# Fitting a minibinder to a bacterial DUF4258 protein

The binder covered a surface of a bacterial DUF4258 domain-containing protein built mainly from β-strands. Aromatic and aliphatic side chains lay there among charged ones, with loops and helical residues completing the site. All structures and binding outcomes described here were computed, not measured.

Target sequence: MADQRRIYKIDPILVNGRTILQVVIDPHYEIKHRSVINDALILSLVGHLNGRRELPDARLGRYAYFATLIEHEGKQYRLIWLLEDQAIYIGVVNAYRDKRKRS

Starting minibinder, 74 residues: GLTEEDVRRLVRENFGDRADEITVVVEPRPLPAPNATLYLMQFYRRGQEVGRLPLYDDPDYDVASYWFIPLPER

Co-folded model of the target and the binder:
Amino acid sequence: MADQRRIYKIDPILVNGRTILQVVIDPHYEIKHRSVINDALILSLVGHLNGRRELPDARLGRYAYFATLIEHEGKQYRLIWLLEDQAIYIGVVNAYRDKRKRS
Amino acid sequence: GLTEEDVRRLVRENFGDRADEITVVVEPRPLPAPNATLYLMQFYRRGQEVGRLPLYDDPDYDVASYWFIPLPER
Repeated sequence: MADQRRIYKIDPILVNGRTILQVVIDPHYEIKHRSVINDALILSLVGHLNGRRELPDARLGRYAYFATLIEHEGKQYRLIWLLEDQAIYIGVVNAYRDKRKRS
Repeated sequence: GLTEEDVRRLVRENFGDRADEITVVVEPRPLPAPNATLYLMQFYRRGQEVGRLPLYDDPDYDVASYWFIPLPER
């Protein structure tokens, strides 16, 4: 089942040296995580990327893929996200509560 | 890990009636998170790439998530 991605205009943030104006959220997180995760939380997690430079886990063509551990309000989450070359958006693939210890 | 059944399901989910025409190339990439893998999938129809699908698999949290990227044939 292919649900529609949701697009949010955001106050600008700087991620990997790029100005980001939109967050595009894939609804896949809702399959298993809807009781803990929602779009508002995801937008807050993306806000934590402001000012960061992350090394991508992989590239495929013009897309770079990332998995980032983010602490928010005393809880730890893993955000799965992507950047498309020259685009103004961050794509959110998934988000979930990650209780594993930081290393 | 990603099974042949998983791949067929992903093809059906993203290509619908055309799924039988699709071939898939899968490249696994291990990730720094324990036991996690990023599967880079490319989909072809008649030799032309028609889609891409990064799939992040974190079995410690029963997480398998992806972002399908359709590529137009025209």

Each mutant of the binder was compared with the baseline, the best design up to that point. Its mutations were carried forward only if it became the new baseline.

## 1. Positions 66 and 67

The first mutant had arginine in place of Tyr66, which lay against target His28, and histidine in place of Trp67, which nestled among target Arg5, Val24, Asp26, Leu82 and Gly91 to Val93. It was predicted to bind far more weakly than the baseline. No reliable pose emerged. Histidine probably filled the largely nonpolar site poorly, although either mutation could have been responsible.

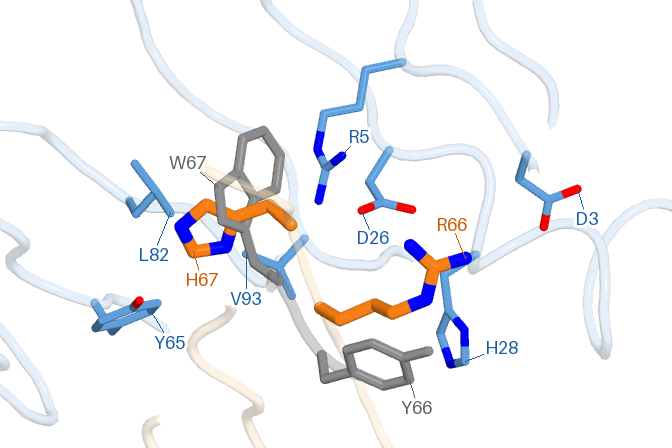
Arg66 and His67 near target Arg5, His28 and Leu82, with old side chains gray, new ones orange and target residues blue. Dashes in these pictures mark polar contacts in a single prediction; the discussion ignores those that don't recur across predictions.

## 2. Position 58

Serine was put in place of Asp58, which hydrogen-bonded to target Tyr96 and formed a salt bridge with target Arg100. The computed effect was strongly unfavorable. The binder could not be placed with confidence, perhaps because short, neutral serine could not reproduce the carboxylate's interactions.

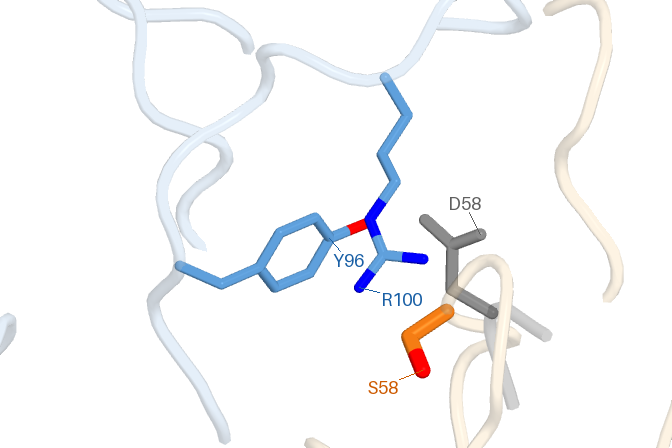
Serine in place of Asp58, beside target Tyr96 and Arg100.

## 3. Position 34

This mutant carried glutamine in place of Pro34, a loop residue resting on target Arg100. Modelled in complex, it seemed no different as a binder and was not kept. In a shifted pose, Gln34 hydrogen-bonded to target Asp57, Ala67 and Arg78, while binder Asp58 and Asp60 lost their salt bridges to Arg100. Gains and losses may have cancelled.

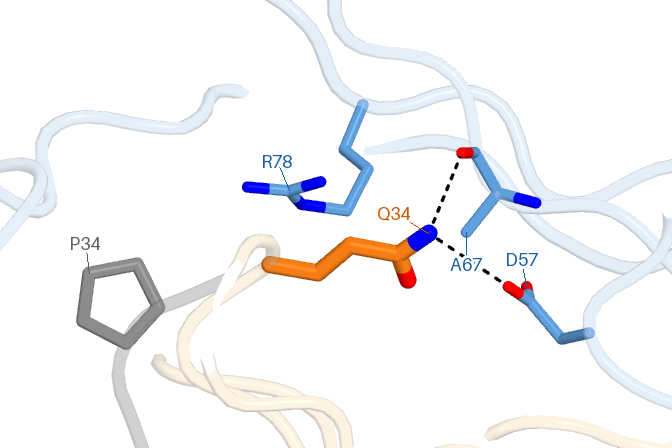
Glutamine in place of Pro34 near target Asp57, Ala67 and Arg78, with the old binder overlaid on the new pose.

## 4. Positions 31 and 69

Alanine stood in place of Leu31, which touched target Asp57, and valine in place of Ile69, which touched target Tyr63. The mutant was a stronger predicted binder and became the baseline. Val69 still met Tyr63. Ala31 made no lasting contact, but binder Pro32 now reached target Asp57 and Ala67. Trimming the leucine may have let the loop approach, though neither mutation was tested alone.

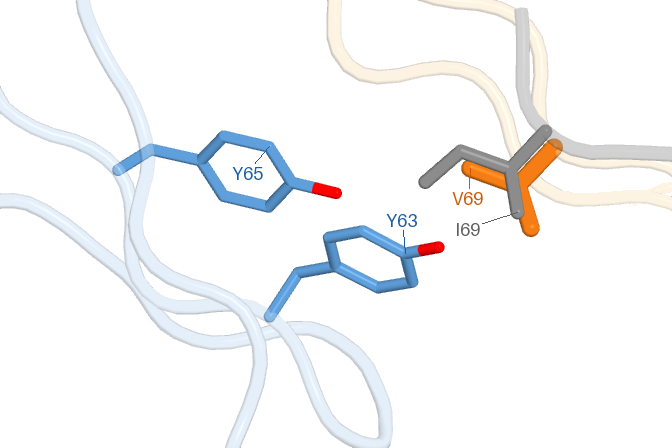
Valine in place of Ile69, beside target Tyr63 and Tyr65.

## 5. Position 58

Glutamate was tried in place of Asp58, the partner of target Tyr96 and Arg100. The predicted effect was very unfavorable, and no dependable complex resulted. Since the charge was unchanged, this position appeared to require aspartate's particular length and geometry.

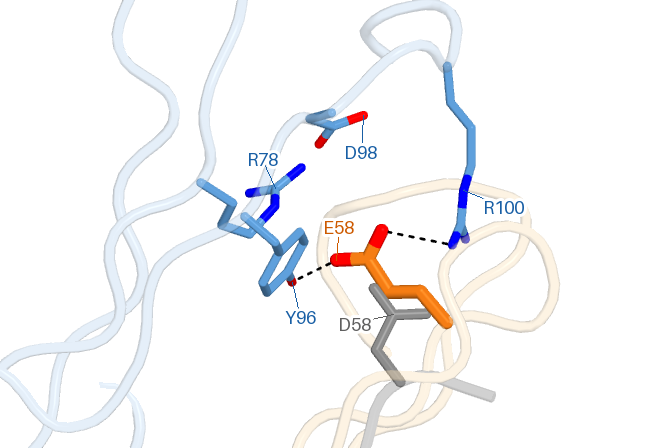
Glutamate in place of Asp58, among target Tyr96, Asp98 and Arg100.

## 6. Positions 34 and 67

Tryptophan went in place of Pro34, whose backbone now hydrogen-bonded to target Arg100, and tyrosine in place of Trp67, which covered the patch around target Leu82. The modelled mutant seemed a much weaker binder. Its pose was uncertain. Crowding in the loop, poorer coverage by the smaller ring, or both could have contributed.

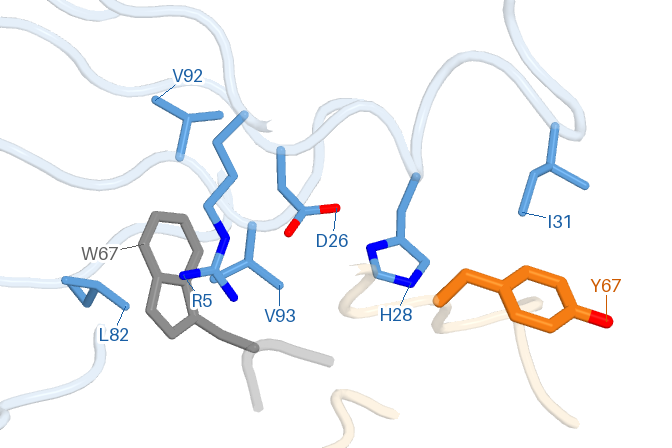
Tyrosine in place of Trp67 near target Arg5, Leu82 and Val93, with the mutant overlaid on the earlier pose.

## 7. Positions 34 and 40

This mutant had tyrosine in place of Pro34, next to target Arg100, and methionine in place of Leu40, next to target Ala58. Predicted binding fell far below the baseline. Without a trustworthy pose, there were no contacts to explain the loss or assign it to either mutation.

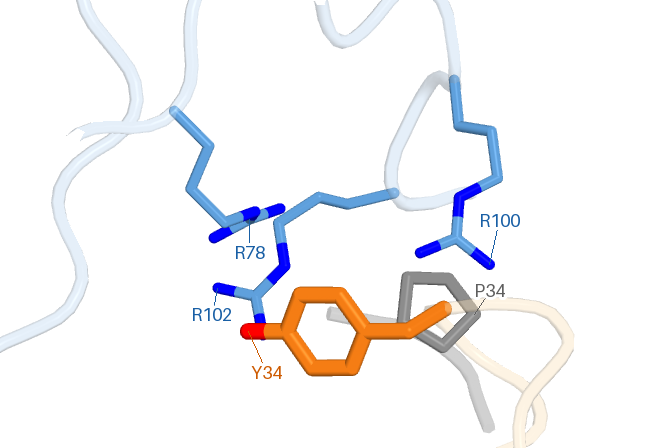
Tyrosine in place of Pro34, near target Arg78 and Arg100.

## 8. Positions 34 and 66

Asparagine in place of Pro34 was combined with arginine in place of Tyr66. The old residues touched target Arg100 and His28, respectively. The computed effect was strongly unfavorable. Asn34 hydrogen-bonded to target Asp57 and Ala67, and Arg66 formed a salt bridge with target Asp26. However, the pose moved, separating binder Leu40 and Gln42 from target Ala58 and Leu60. The new polar bonds apparently did not repay the lost packing.

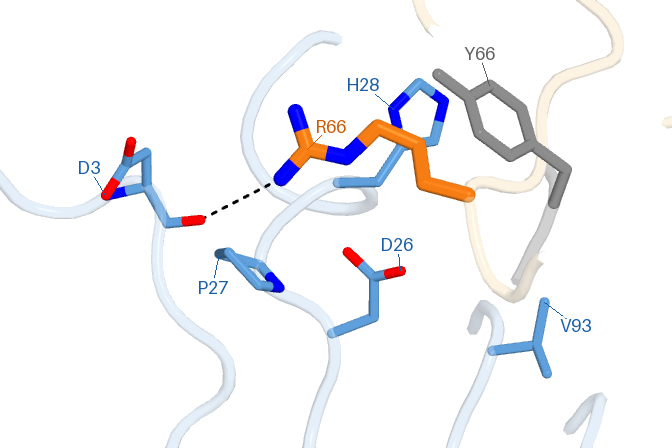
Arginine in place of Tyr66, beside target Asp26 and His28.

## 9. Positions 60 and 61

Glutamate went in place of Asp60, which paired with target Arg100, and arginine in place of Tyr61, which lay along target Tyr96, Asp98 and Arg100 and hydrogen-bonded to the nearby target backbone. In the model, this seemed a far weaker binder. No clear pose was found. Arginine may have suited this lysine- and arginine-rich target loop poorly, but its effect was not isolated.

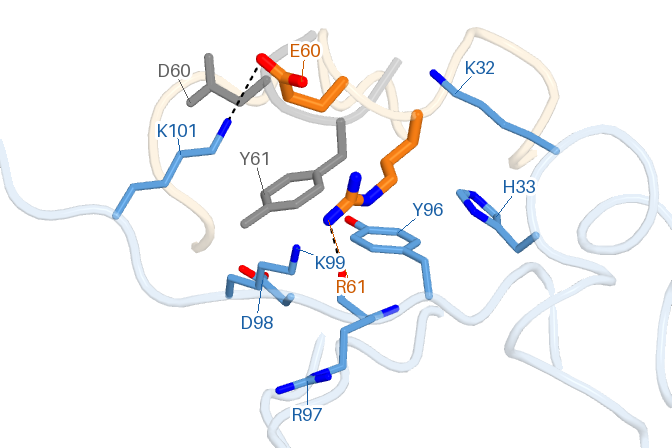
Glu60 and Arg61 near target Lys32, Tyr96 and Lys99.

## 10. Position 53

Phenylalanine was put in place of Leu53, which only grazed target Leu60. The mutant was a weaker predicted binder than the baseline. Phe53 remained marginal and binder Leu38 reached target Asp57, but binder Leu40 and Gln42 lost target Ala58 and Leu60. The larger ring probably acted indirectly, by disturbing the neighboring strand.

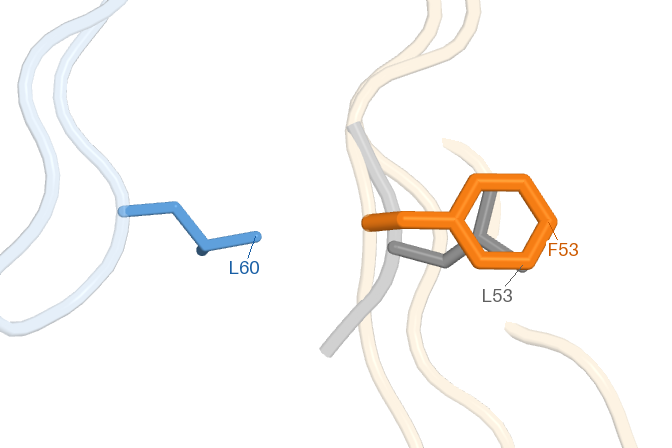
Phenylalanine in place of Leu53, near target Leu60.

## 11. Positions 33 and 61

This mutant carried phenylalanine in place of Ala33, which skimmed target Arg78, Tyr96 and Arg100, and valine in place of Tyr61, which spanned target Tyr96 to Arg100. The predicted effect was very unfavorable. In a displaced pose, Phe33 met target Ala67 and Arg78, while Val61 retained only Tyr96. Losing tyrosine's reach and hydrogen bonds was a plausible cause, as was the added bulk at position 33.

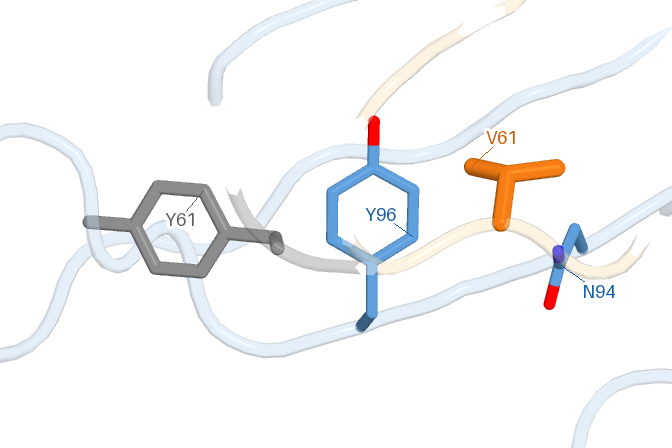
Valine in place of Tyr61 near target Asn94 and Tyr96, with the old binder overlaid on the new pose.

## 12. Positions 40 and 66

Phenylalanine stood in place of Leu40, which touched target Ala58, and histidine in place of Tyr66, which touched target His28. Modelled with the target, the mutant seemed to bind much more weakly. Its placement was unresolved, so contacts could not reveal the cause.

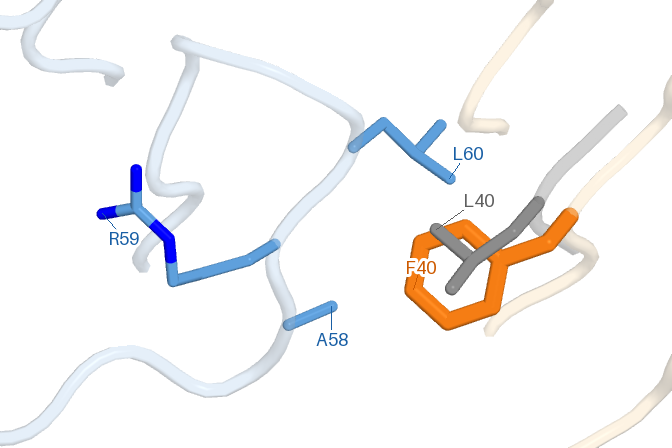
Phenylalanine in place of Leu40, beside target Ala58, Arg59 and Leu60.

## 13. Position 32

Serine was tried in place of Pro32, which rested against target Asp57 and Ala67. This mutant was predicted to bind more strongly and became the baseline. Ser32 hydrogen-bonded to Asp57 through both backbone and side chain, and binder Leu38 reached target Tyr65. Serine offers a carboxylate an amide hydrogen and a hydroxyl, both absent from proline, which likely explained the gain.

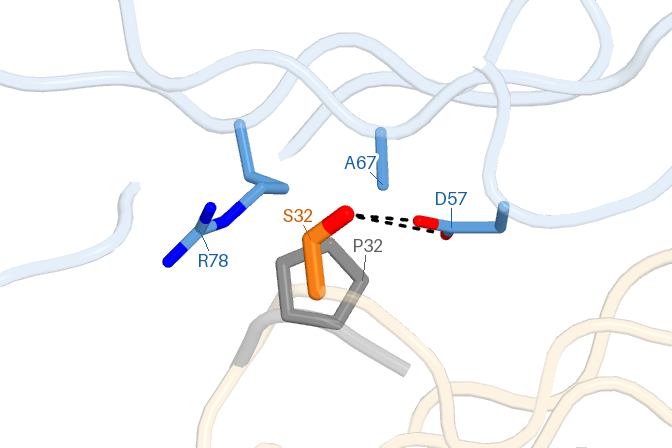
Serine in place of Pro32, near target Asp57, Ala67 and Arg78.

## 14. Position 42

Arginine went in place of Gln42, which leaned on target Leu60. The computed effect was about neutral, and the baseline stood. Arg42 scarcely reached Leu60, and binder Leu40 lost a contact with target Tyr65. The longer side chain apparently added nothing in this setting.

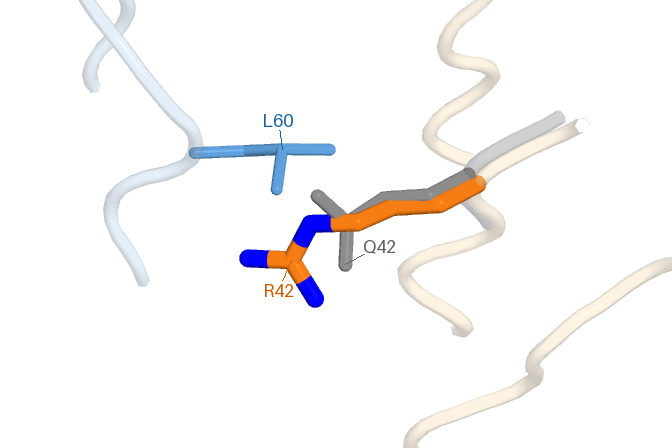
Arginine in place of Gln42, near target Leu60.

## 15. Position 40

This mutant had arginine in place of Leu40, which sat against target Ala58 and Tyr65. In the model, it seemed a far weaker binder. Arg40 merely brushed target Leu60, while binder Leu38 lost Tyr65 and binder Tyr56 lost target Tyr96. A charged group probably could not settle onto this nonpolar surface.

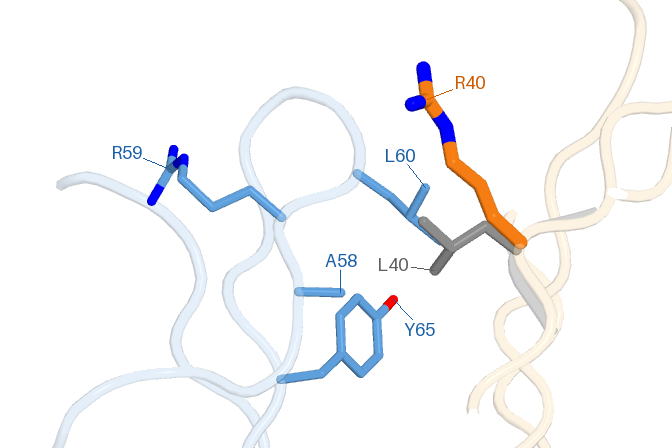
Arginine in place of Leu40, near target Ala58, Leu60 and Tyr65.

## 16. Position 42

Valine was put in place of Gln42, the neighbor of target Leu60. Predicted binding was far weaker than the baseline. Val42 hardly touched Leu60, binder Leu38 and Leu40 left target Tyr65, and binder Tyr56 lost its hydrogen bond to target Tyr96. The short, branched side chain may have changed how the sheet sat on the target.

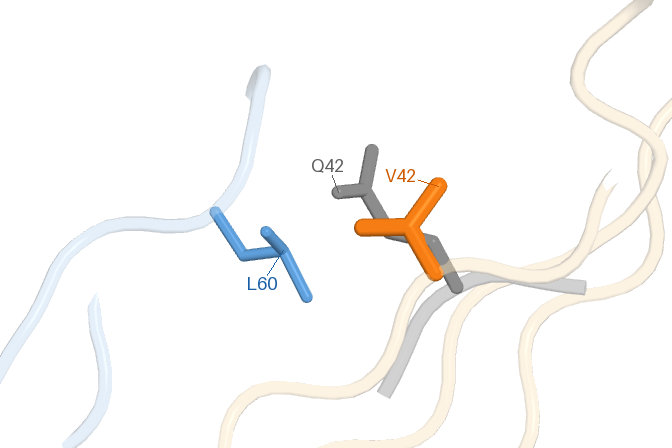
Valine in place of Gln42, near target Leu60.

## 17. Positions 54 and 62

Alanine stood in place of Pro54, which touched target Tyr65, and glutamate in place of Asp62, which held target Lys32 by a salt bridge and a backbone hydrogen bond. The predicted effect was favorable, and both mutations entered the baseline. Ala54 kept Tyr65, Glu62 simply rested against Lys32, and binder Leu40 gained target Leu60. Removing a proline may have relaxed the strand, but the two contributions were not separated.

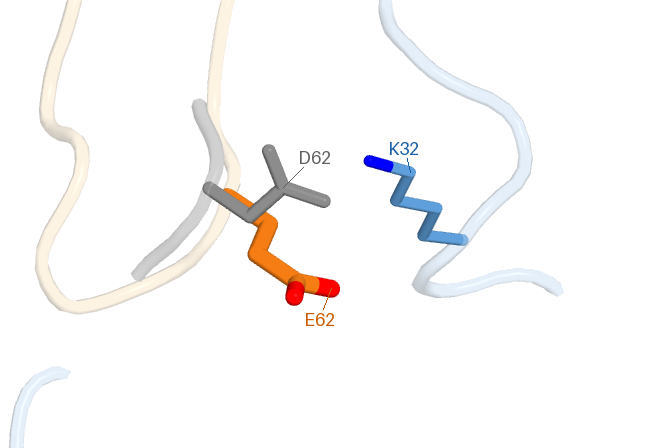
Glutamate in place of Asp62, beside target Lys32.

## 18. Position 42

On the updated baseline, arginine again went in place of Gln42, still touching target Leu60. The modelled mutant seemed a stronger binder and was kept. Arg42 now lay against Leu60 and binder Leu38 gained target Ala58, although binder Leu40 and Glu62 lost target Tyr65 and Lys32. The mutations at positions 54 and 62 may have positioned arginine's aliphatic stem to pack as it had not in mutant 14.

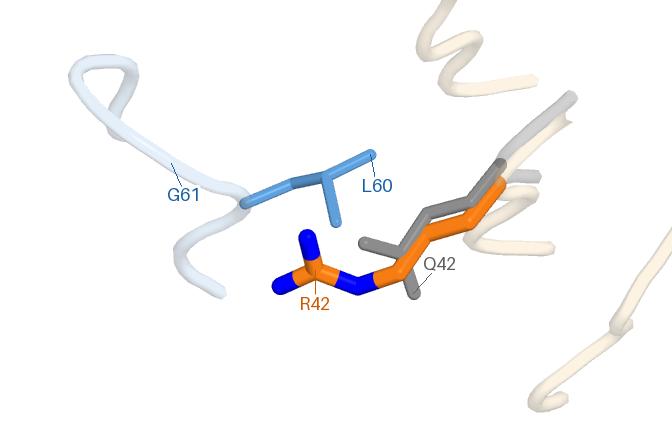
Arginine in place of Gln42, near target Leu60 and Gly61.

## What the predictions favored

Mutant 18 was the best overall, with a confidently modelled interface and far better predicted binding than the start. It carried Ala31, Ser32, Arg42, Ala54, Glu62 and Val69.

Final sequence: GLTEEDVRRLVRENFGDRADEITVVVEPRPASAPNATLYLMRFYRRGQEVGRLALYDDPDYEVASYWFVPLPER

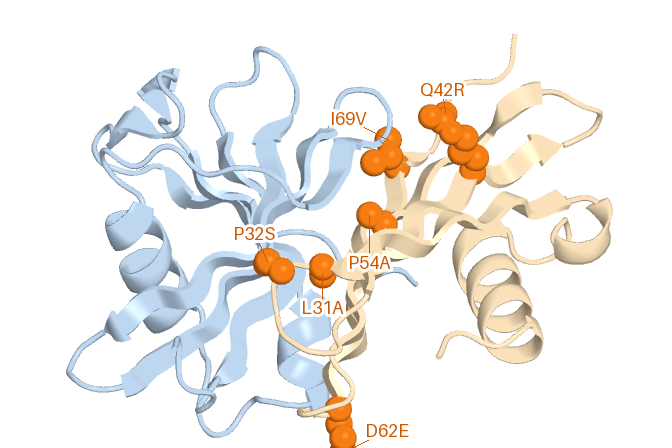
The final complex, with the target pale blue, the binder pale orange and side chains that differ from the start as orange spheres.

Around target Tyr96 and Arg100, the predictions favored aspartate at binder position 58, where neither serine nor glutamate served, alongside Tyr56, Asp60 and Tyr61. They also favored keeping binder Trp67 on the patch around target Leu82 and binder Tyr66 against target His28. However, positions 60, 61, 66 and 67 were changed only in double mutants, and position 56 never was.

Along target Asp57 to Leu60, the preferred binder residues were a small hydrogen-bond donor at 32, leucine at 40 and a long side chain at 42, where arginine helped only once Ala54 and Glu62 were present. The models argued against arginine at 40, valine at 42, phenylalanine at 53, and new polar bonds gained at the cost of packing between the binder's sheet and the target.